# Edits to a Nanobody Against a Glyoxalase/Fosfomycin Resistance/Dioxygenase Domain-Containing Protein

The target is a glyoxalase/fosfomycin resistance/dioxygenase domain-containing protein, and the binder is a nanobody.

Target sequence: MSKPETVDEKQAAPMAPFHLAVPVHSMKEAKHFYGTILALQEGHGTTQYQIYNMWGHQLVIHDAGPTYRCLDLPVAHDEIPMPHFGVCLSVPEFQWLAKHLTTQRVTFHIKPHVRYEGTHGEQWKMFLKDPSGNNLEFKALRDATKLLAKYDV

Starting nanobody sequence: QVQLQESGGGLVQPGGSLRLSCAASGSISDSNVMGWYRQAPGKQREQVATIVDEDLISYADSVKGRFTISRDNAKNTVYLQMNSLKPEDTAVYYCNALPGPSGGKPVESWGQGTQVTVSS

A model of the two together, with the target as the first chain:
Amino acid sequence: MSKPETVDEKQAAPMAPFHLAVPVHSMKEAKHFYGTILALQEGHGTTQYQIYNMWGHQLVIHDAGPTYRCLDLPVAHDEIPMPHFGVCLSVPEFQWLAKHLTTQRVTFHIKPHVRYEGTHGEQWKMFLKDPSGNNLEFKALRDATKLLAKYDV
Amino acid sequence: QVQLQESGGGLVQPGGSLRLSCAASGSISDSNVMGWYRQAPGKQREQVATIVDEDLISYADSVKGRFTISRDNAKNTVYLQMNSLKPEDTAVYYCNALPGPSGGKPVESWGQGTQVTVSS
């Protein structure tokens, strides 16, 4: 008796991983932040850089020397730091990460919250800084299939 | 391994209330995300509510204001209080636990389900 085949879901090609390299002022402090606080799996590394698995994407931290600090450039309002990077998570993944970071006593730049509640654009968001001031945003859309959807706001 | 057992389903009239319970056994922590999902005949399973703690709760739009998820970590139990029930809420309700990530592959635990029927 043959198993029914699940068309398309199991035959879809994996999405190509995104790659990002960011500078850090201290490899020791950055490895603690990315490897321990964010609990990311480490890949290959040297004294000059370290690769991390960031929800299937490749993040690389590079030693930029002890004077490097990220400069913030606010966009439409003072609360959203630029530049920033991060991952669009599922709602349960976001909920887990927010709890995990709270347990690690992370200071959020912007605490976990819901924006645009009750609309098609409803999403969870949080912002934090690494030890060099690089900005991370984690977000979750109610419906992950709407990553590129257009909304009336 | 986490095992989940739902209870509290049944037949109720429109406008009525039910309280579902999901007891968890095995290795579960405060950081697990617990949830309720439902599946009506011929439809895909959909999220109803998910919780990790009191400040981190998500509801489907169709149940906001009518359903309340809560969690008792001392009893390893998650609850779904369902008020103002509608015929559209008729489904099998499943409890779910998502352990913390383990390098990209989520390993979820599911209960057997409990039937909720809203009918006059």

The structures and the binding outcomes below were all computed from models, not measured, so each effect is a prediction.

## Ser102Arg/Pro106Ile

Both replacements lay in the binder's CDR3. Neither Ser102 nor Pro106 had a steady contact with the target.

With Ser102Arg/Pro106Ile, the overall complex was predicted to be more tightly bound, and the mutant became the running best. Ile106 now packed against the target's Glu93, while Arg102 still made no steady contact. The larger Ile106 side chain may have supplied useful surface, although the two replacements were not tested apart.

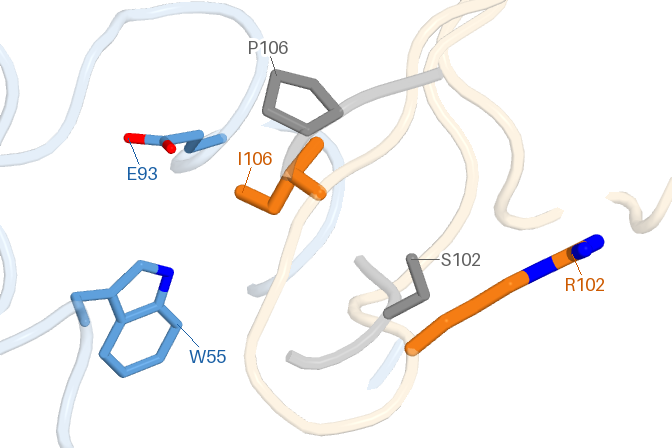
Ser102Arg and Pro106Ile, with the old side chains in gray, the new ones in orange, and the target's Trp55 and Glu93 in blue. The close-ups each come from a single predicted structure, whose polar contacts are dashed; a bond that most other predictions lack is treated as absent in the text.

## Asp53Tyr/Gly104Asp

In CDR2, the binder's Asp53 formed a salt bridge with the target's Lys99. In CDR3, Gly104 made only light contact with the target's Gln41 and Asn53.

The predicted affinity of the Asp53Tyr/Gly104Asp mutant, set against the running best, came out far behind, and neither replacement was kept. The model gave no trustworthy placement, so there were no new contacts to read. Tyrosine lacks the negative charge that paired with Lys99, which probably hurt, but a share of the loss could belong to Gly104Asp.

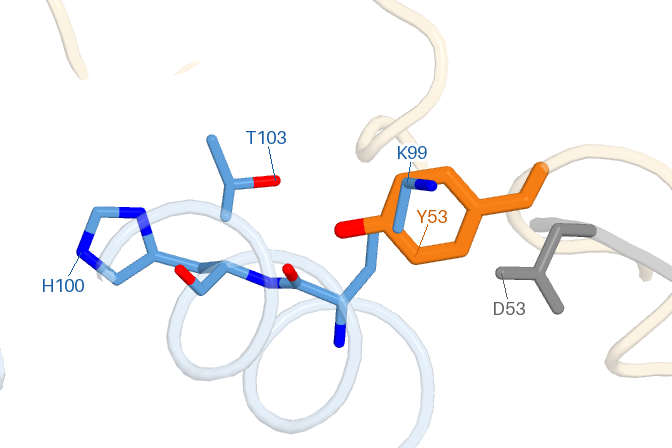
Asp53Tyr, with the mutant laid onto the earlier design's pose, near the target's Lys99, His100 and Thr103.

## Leu56Asp/Gly100Val/Gly104Arg

The binder's Leu56, in CDR2, made a backbone hydrogen bond to the target's Gln95, and its side chain packed against Ala98, Lys99 and Trp124. In CDR3, Gly100 grazed Trp96, and Gly104 grazed Gln41 and Asn53.

In this binder, Leu56Asp/Gly100Val/Gly104Arg was predicted to reduce binding severely, and the running best stood. Again no reliable pose emerged. A charged aspartate is a poor match for the nonpolar surfaces of Ala98 and Trp124, a plausible part of the loss that this mutant cannot isolate.

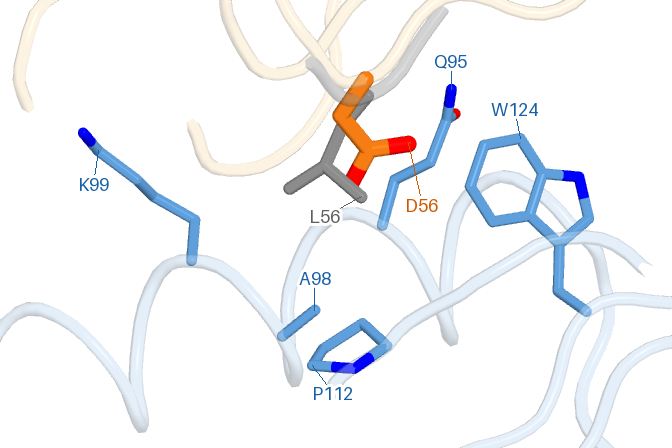
Leu56Asp, with the mutant laid onto the earlier design's pose, near the target's Gln95, Ala98, Lys99, Pro112 and Trp124.

## Asp30Glu/Asp55Thr/Leu98Ile

Asp30, in CDR1, lightly touched the target's Lys99, and Asp55, in CDR2, lightly touched Trp124. Leu98, in CDR3, packed against Pro92 and Glu93.

The interaction between the target and the Asp30Glu/Asp55Thr/Leu98Ile mutant was predicted to suffer, so none of the three was carried forward. Glu30 packed more fully on Lys99, and Thr55 touched Trp124 as lightly as before. Ile98 kept Pro92 but lost Glu93. Isoleucine matches leucine in size but not in shape, which may explain the poorer fit there.

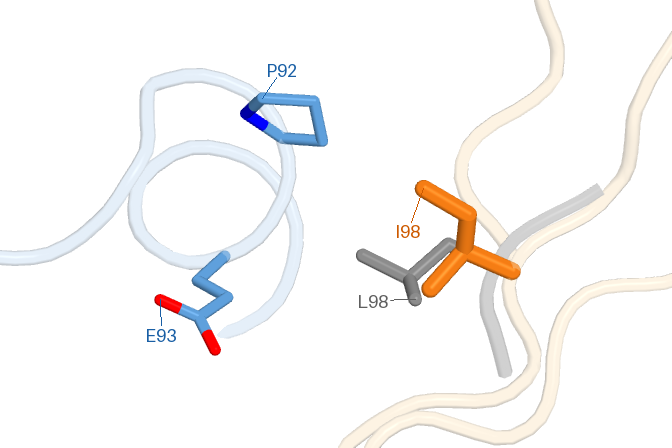
Leu98Ile beside the target's Pro92 and Glu93.

## Ser31Met/Tyr59Gln/Leu98Pro

The binder's Ser31, in CDR1, lightly touched the target's Trp96, Lys99, His100 and Thr103. Tyr59, in CDR2, made a backbone hydrogen bond to Arg142, and Leu98 packed against Pro92 and Glu93.

With Ser31Met/Tyr59Gln/Leu98Pro, the overall complex was predicted to be much more loosely bound, and the running best was unchanged. The model offered no dependable pose. Proline's smaller side chain may have reached the target less well than Leu98, but the cause remains unresolved among the three.

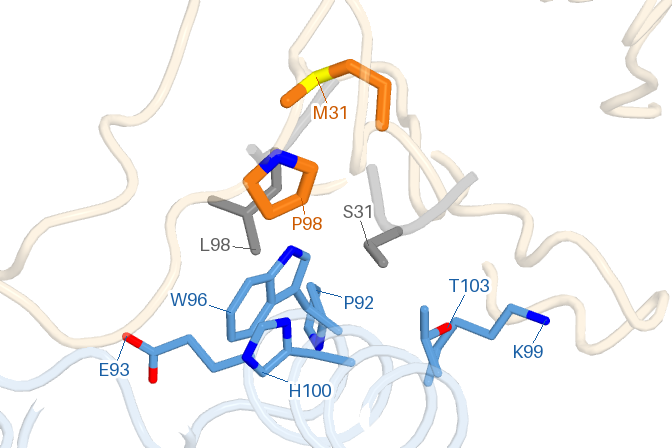
Ser31Met and Leu98Pro, with the target's Pro92, Glu93, Trp96, Lys99, His100 and Thr103.

## Gly100Ala/Gly103Leu/Gly104Asn

Three CDR3 glycines were replaced together. Each had made only slight contact with the target: Gly100 with Trp96, Gly103 with Gln41, and Gly104 with Gln41 and Asn53.

The predicted affinity of the Gly100Ala/Gly103Leu/Gly104Asn mutant, set against the running best, came out behind, and the glycines stayed. Ala100 still grazed Trp96, but Leu103 and Asn104 had no steady contact. The whole pose shifted, and the binder's Ile106 lost its packing on Glu93. The added side chains needed room that glycine does not, which may have caused the shift.

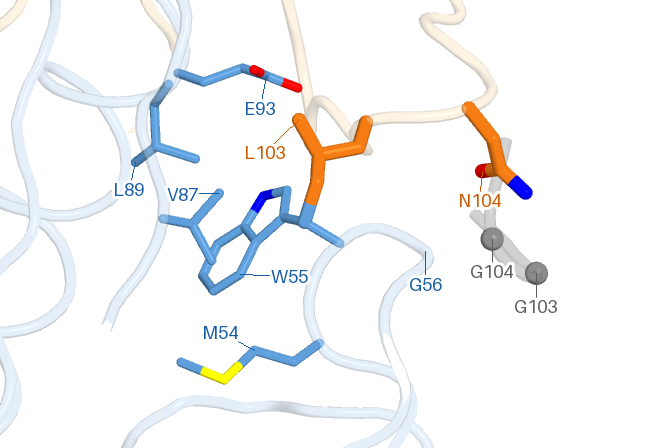
Gly103Leu and Gly104Asn, with the old binder laid onto the new pose, near the target's Met54, Trp55, Gly56, Val87, Leu89 and Glu93.

## Ser31Arg/Pro99Leu/Pro101Leu

Ser31 made light contact with the target's Trp96, Lys99, His100 and Thr103. In CDR3, Pro99 grazed Trp96 and Pro101 packed against it.

In this binder, Ser31Arg/Pro99Leu/Pro101Leu was predicted to boost binding, and all three replacements joined the running best. Arg31 packed against Lys99 and Thr103 and hydrogen-bonded to His100. Leu99 and Leu101 kept the contacts of the prolines, and the neighboring Leu98 gained packing on Trp96. Arginine's greater length probably helped it reach what serine only brushed, though the gain belongs to the set.

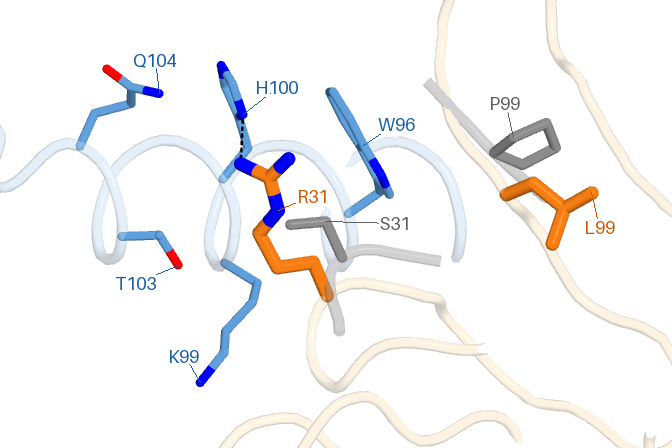
Ser31Arg and Pro99Leu, with the target's Trp96, Lys99, His100, Thr103 and Gln104.

## Arg31Ile/Val52Leu

The binder's Arg31 packed against the target's Lys99 and Thr103 and hydrogen-bonded to His100. Val52, in CDR2, packed on Lys99.

The interaction between the target and the Arg31Ile/Val52Leu mutant was predicted to suffer, and Arg31 and Val52 were retained. Ile31 made a backbone hydrogen bond to Trp96 and packed on Trp96, Lys99 and His100, while Leu52 packed on Gln95 and Lys99. The binder's Trp110 also gained packing on the target's Pro4. However, Thr50 and Leu56 both lost their backbone hydrogen bonds to Gln95, and Leu56 lost Ala98. Those lost polar contacts may have outweighed the added packing.

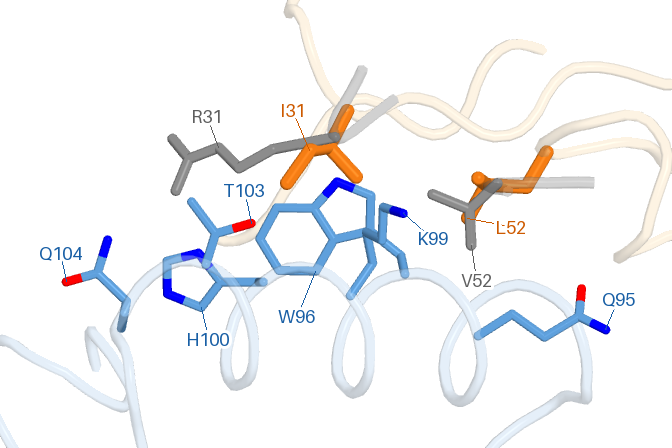
Arg31Ile and Val52Leu, with the target's Gln95, Trp96, Lys99, His100, Thr103 and Gln104.

## Asp30Ser/Leu56Met/Val107Ile

Asp30 grazed the target's Lys99. Leu56 held its backbone hydrogen bond to Gln95 and packed on Ala98 and Trp124. Val107, in CDR3, had no steady contact.

With Asp30Ser/Leu56Met/Val107Ile, the overall complex was predicted to be about as tightly bound as before, and the running best was left as it was. All three positions kept their earlier contacts. Methionine, like leucine, is nonpolar and of similar size, which fits the unchanged contacts at position 56.

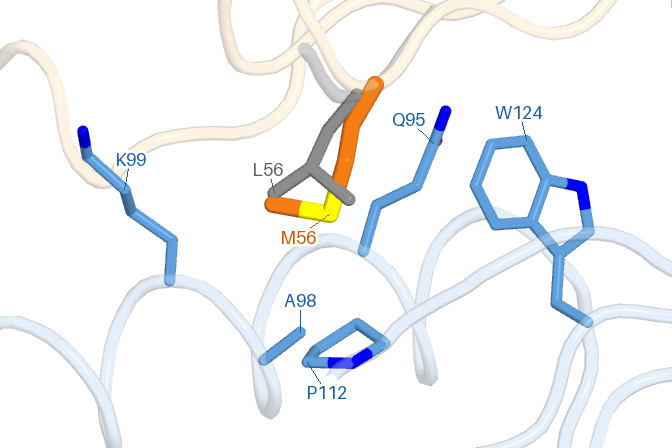
Leu56Met, with the target's Gln95, Ala98, Lys99, Pro112 and Trp124.

## Arg31Ile/Asn32Ser/Leu98Asp

Arg31 packed on the target's Lys99 and Thr103 and hydrogen-bonded to His100. Its CDR1 neighbor Asn32 had no steady contact, and Leu98 packed on Pro92 and Trp96.

The predicted affinity of the Arg31Ile/Asn32Ser/Leu98Asp mutant, set against the running best, came out behind, and it was set aside. The pose shifted. Ile31 lost steady contact, while Ser32 gained a hydrogen bond to Trp96 and packed on it. Asp98 sat close to the target's Glu93, where two negative charges would be expected to repel.

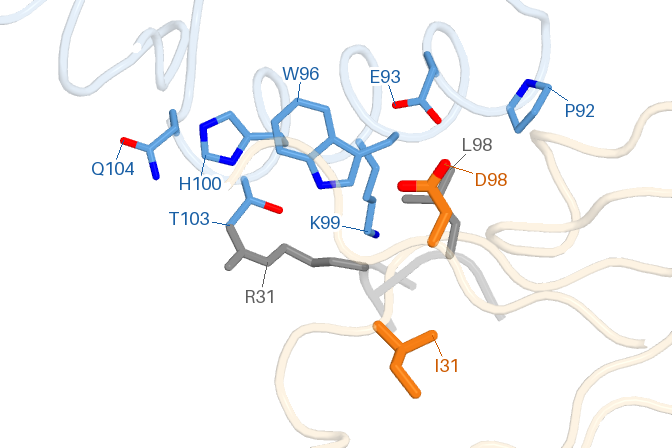
Arg31Ile and Leu98Asp, with the target's Pro92, Glu93, Trp96, Lys99, His100, Thr103 and Gln104.

## Ser58Met/Leu101Phe/Gly104Ala

Ser58, in CDR2, lightly touched the target's Val91, Gln95, Trp124 and Arg142. Leu101 packed on Trp96, and Gly104 grazed Trp55 and Glu93.

In this binder, Ser58Met/Leu101Phe/Gly104Ala was predicted to reduce binding, and nothing was carried forward. Met58 packed on Val91 and Trp124, and Phe101 on Pro92, Glu93 and Trp96, but Ala104 made no steady contact. The pose also shifted: Arg31 lost its packing on Lys99 and Thr103, and Val33 exchanged Pro92 for Lys99. The bulk of Phe101 or Met58 may have forced that costly rearrangement.

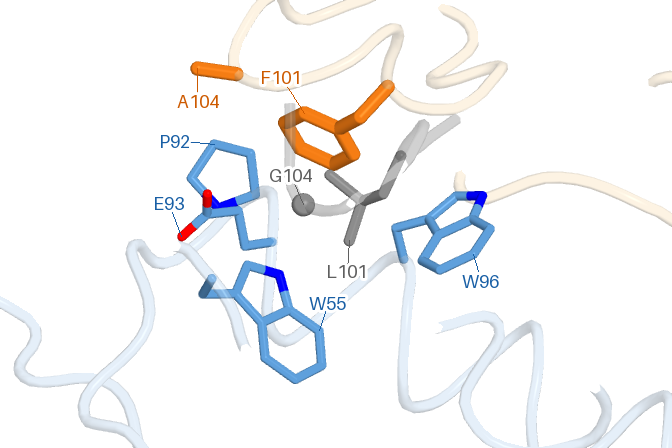
Leu101Phe and Gly104Ala, with the target's Trp55, Pro92, Glu93 and Trp96.

## Asn32Ser/Met34Leu/Leu56Met

Asn32 and Met34, both in CDR1, had no steady contact with the target. Leu56 made its backbone hydrogen bond to Gln95 and packed on Ala98 and Trp124.

The interaction between the target and the Asn32Ser/Met34Leu/Leu56Met mutant was predicted to benefit, and the three replacements entered the running best. Ser32 grazed Trp96, and Leu34 still touched nothing steadily. Met56 kept its earlier contacts and added packing on Gln95 and Lys99, while Arg31 added packing on His100. Methionine's flexible side chain may have helped, but Leu56Met had brought no gain in its earlier combination, so it cannot take sole credit.

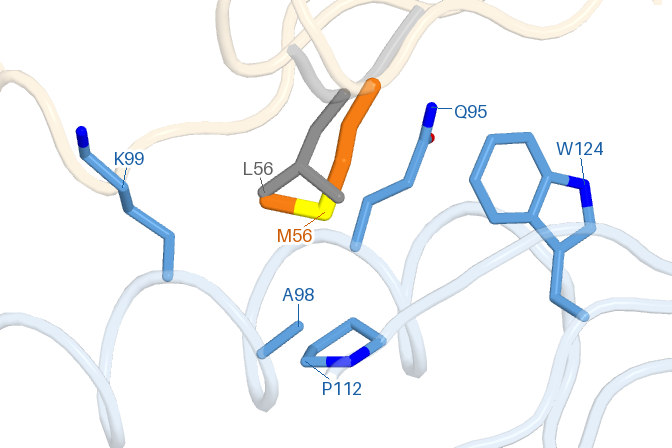
Leu56Met, with the target's Gln95, Ala98, Lys99, Pro112 and Trp124.

## Ser32Ala/Val33Pro/Ile57Ser

Ser32 grazed the target's Trp96. Val33, in CDR1, packed on Pro92, Gln95 and Trp96, and Ile57, in CDR2, lightly touched Gln95 and Trp124.

With Ser32Ala/Val33Pro/Ile57Ser, the overall complex was predicted to be far more loosely bound, and the running best held. All three new residues reproduced the old contacts. Elsewhere, Thr50 lost its backbone hydrogen bond to Gln95 and Met56 its packing on Lys99. These losses hardly account for so large a drop; proline's restricted backbone may have strained CDR1.

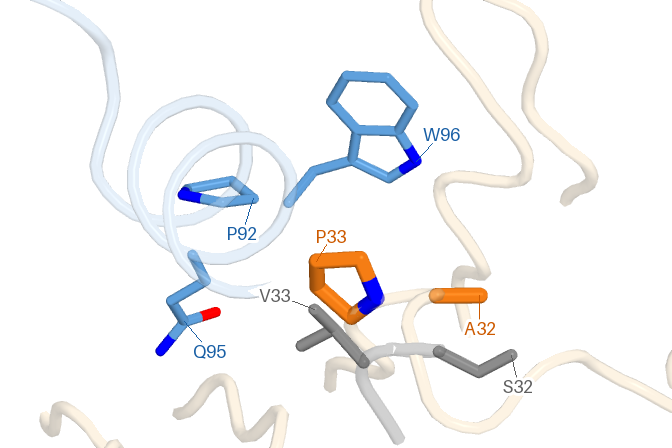
Ser32Ala and Val33Pro, with the target's Pro92, Gln95 and Trp96.

## Arg31Tyr/Gly100Phe/Leu101Gln

Arg31 packed on the target's Lys99, His100 and Thr103 and hydrogen-bonded to His100. Gly100 grazed Trp96, and Leu101 packed on Trp55 and Trp96.

The predicted affinity of the Arg31Tyr/Gly100Phe/Leu101Gln mutant, set against the running best, came out far behind, and all three were dropped. Tyr31 kept Lys99 and Thr103 but lost His100. Phe100 packed on Trp96, yet Gln101 had no steady contact, Leu98 lost Trp96, and Ile106 lost Glu93. Polar glutamine is a poor substitute for leucine against two tryptophans, a likely contributor.

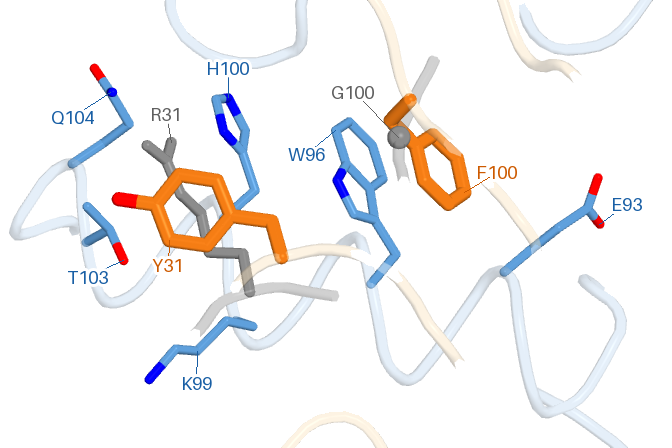
Arg31Tyr and Gly100Phe, with the target's Glu93, Trp96, Lys99, His100, Thr103 and Gln104.

## Arg31Asp/Leu98Ile/Ile106Pro

Arg31 packed on the target's Lys99, His100 and Thr103 and hydrogen-bonded to His100. Leu98 packed on Pro92, Glu93 and Trp96, and Ile106 on Glu93.

In this binder, Arg31Asp/Leu98Ile/Ile106Pro was predicted to reduce binding, and the running best was retained. Asp31 packed on Lys99 and hydrogen-bonded to Thr103 but lost His100. Ile98 lost Glu93, and Pro106 only grazed it. Gly104 gained a backbone hydrogen bond to Trp55. Shorter side chains at 31 and 106 probably gave up contact that this bond did not repay.

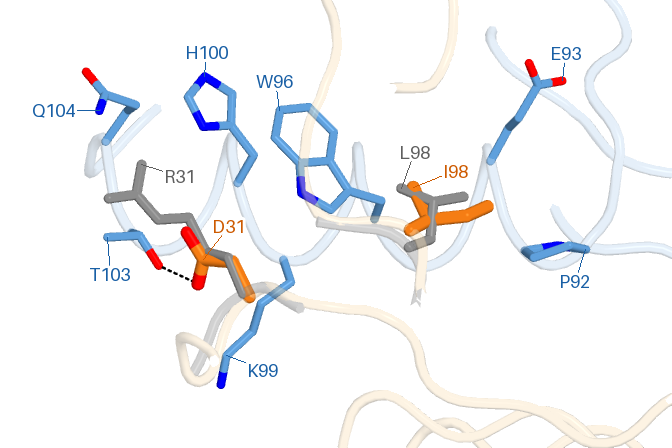
Arg31Asp and Leu98Ile, with the target's Pro92, Glu93, Trp96, Lys99, His100, Thr103 and Gln104.

## The Resulting Design

The best design overall was the Asn32Ser/Met34Leu/Leu56Met mutant, which also carried Ser102Arg, Pro106Ile, Ser31Arg, Pro99Leu and Pro101Leu. It was predicted to bind far better than the starting nanobody, with moderate confidence in its modeled interface.

Final nanobody sequence: QVQLQESGGGLVQPGGSLRLSCAASGSISDRSVLGWYRQAPGKQREQVATIVDEDMISYADSVKGRFTISRDNAKNTVYLQMNSLKPEDTAVYYCNALLGLRGGKIVESWGQGTQVTVSS

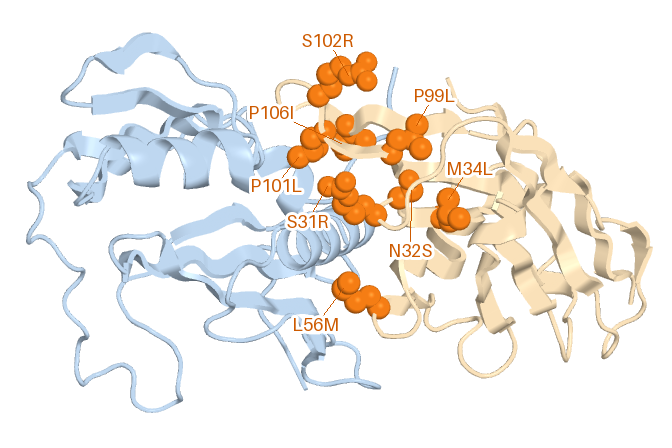
The whole final complex, with the target in pale blue, the binder in pale orange, and the side chains that differ from the start as orange spheres.

## What This Target Wants from a Binder

The predictions favor a binder that covers the target's 91–104 stretch with nonpolar side chains and a few well-placed polar ones. In CDR2, Asp53 supplies the negative charge for Lys99, and Thr50 and residue 56 hold Gln95 through their backbones. Position 56 suits a flexible nonpolar side chain, leucine or methionine, that can also cover Ala98 and Trp124.

In CDR1, position 31 favors a long arginine that reaches His100; isoleucine, tyrosine and aspartate all appeared in weaker mutants. Val33 adds nonpolar packing on Pro92 and Trp96. In CDR3, leucine looks best at 98 and 101, against Pro92 and the tryptophans, with isoleucine at 106 beside Glu93.

The predictions advise against acidic residues at 56 and 98, proline at 33 and 98, and glutamine at 101. They also favor leaving glycines 100, 103 and 104 alone, since every mutant that changed them fell behind. Added contacts did not guarantee a gain, especially when the pose moved. Because replacements were nearly always tested in groups, these preferences remain tentative, position by position.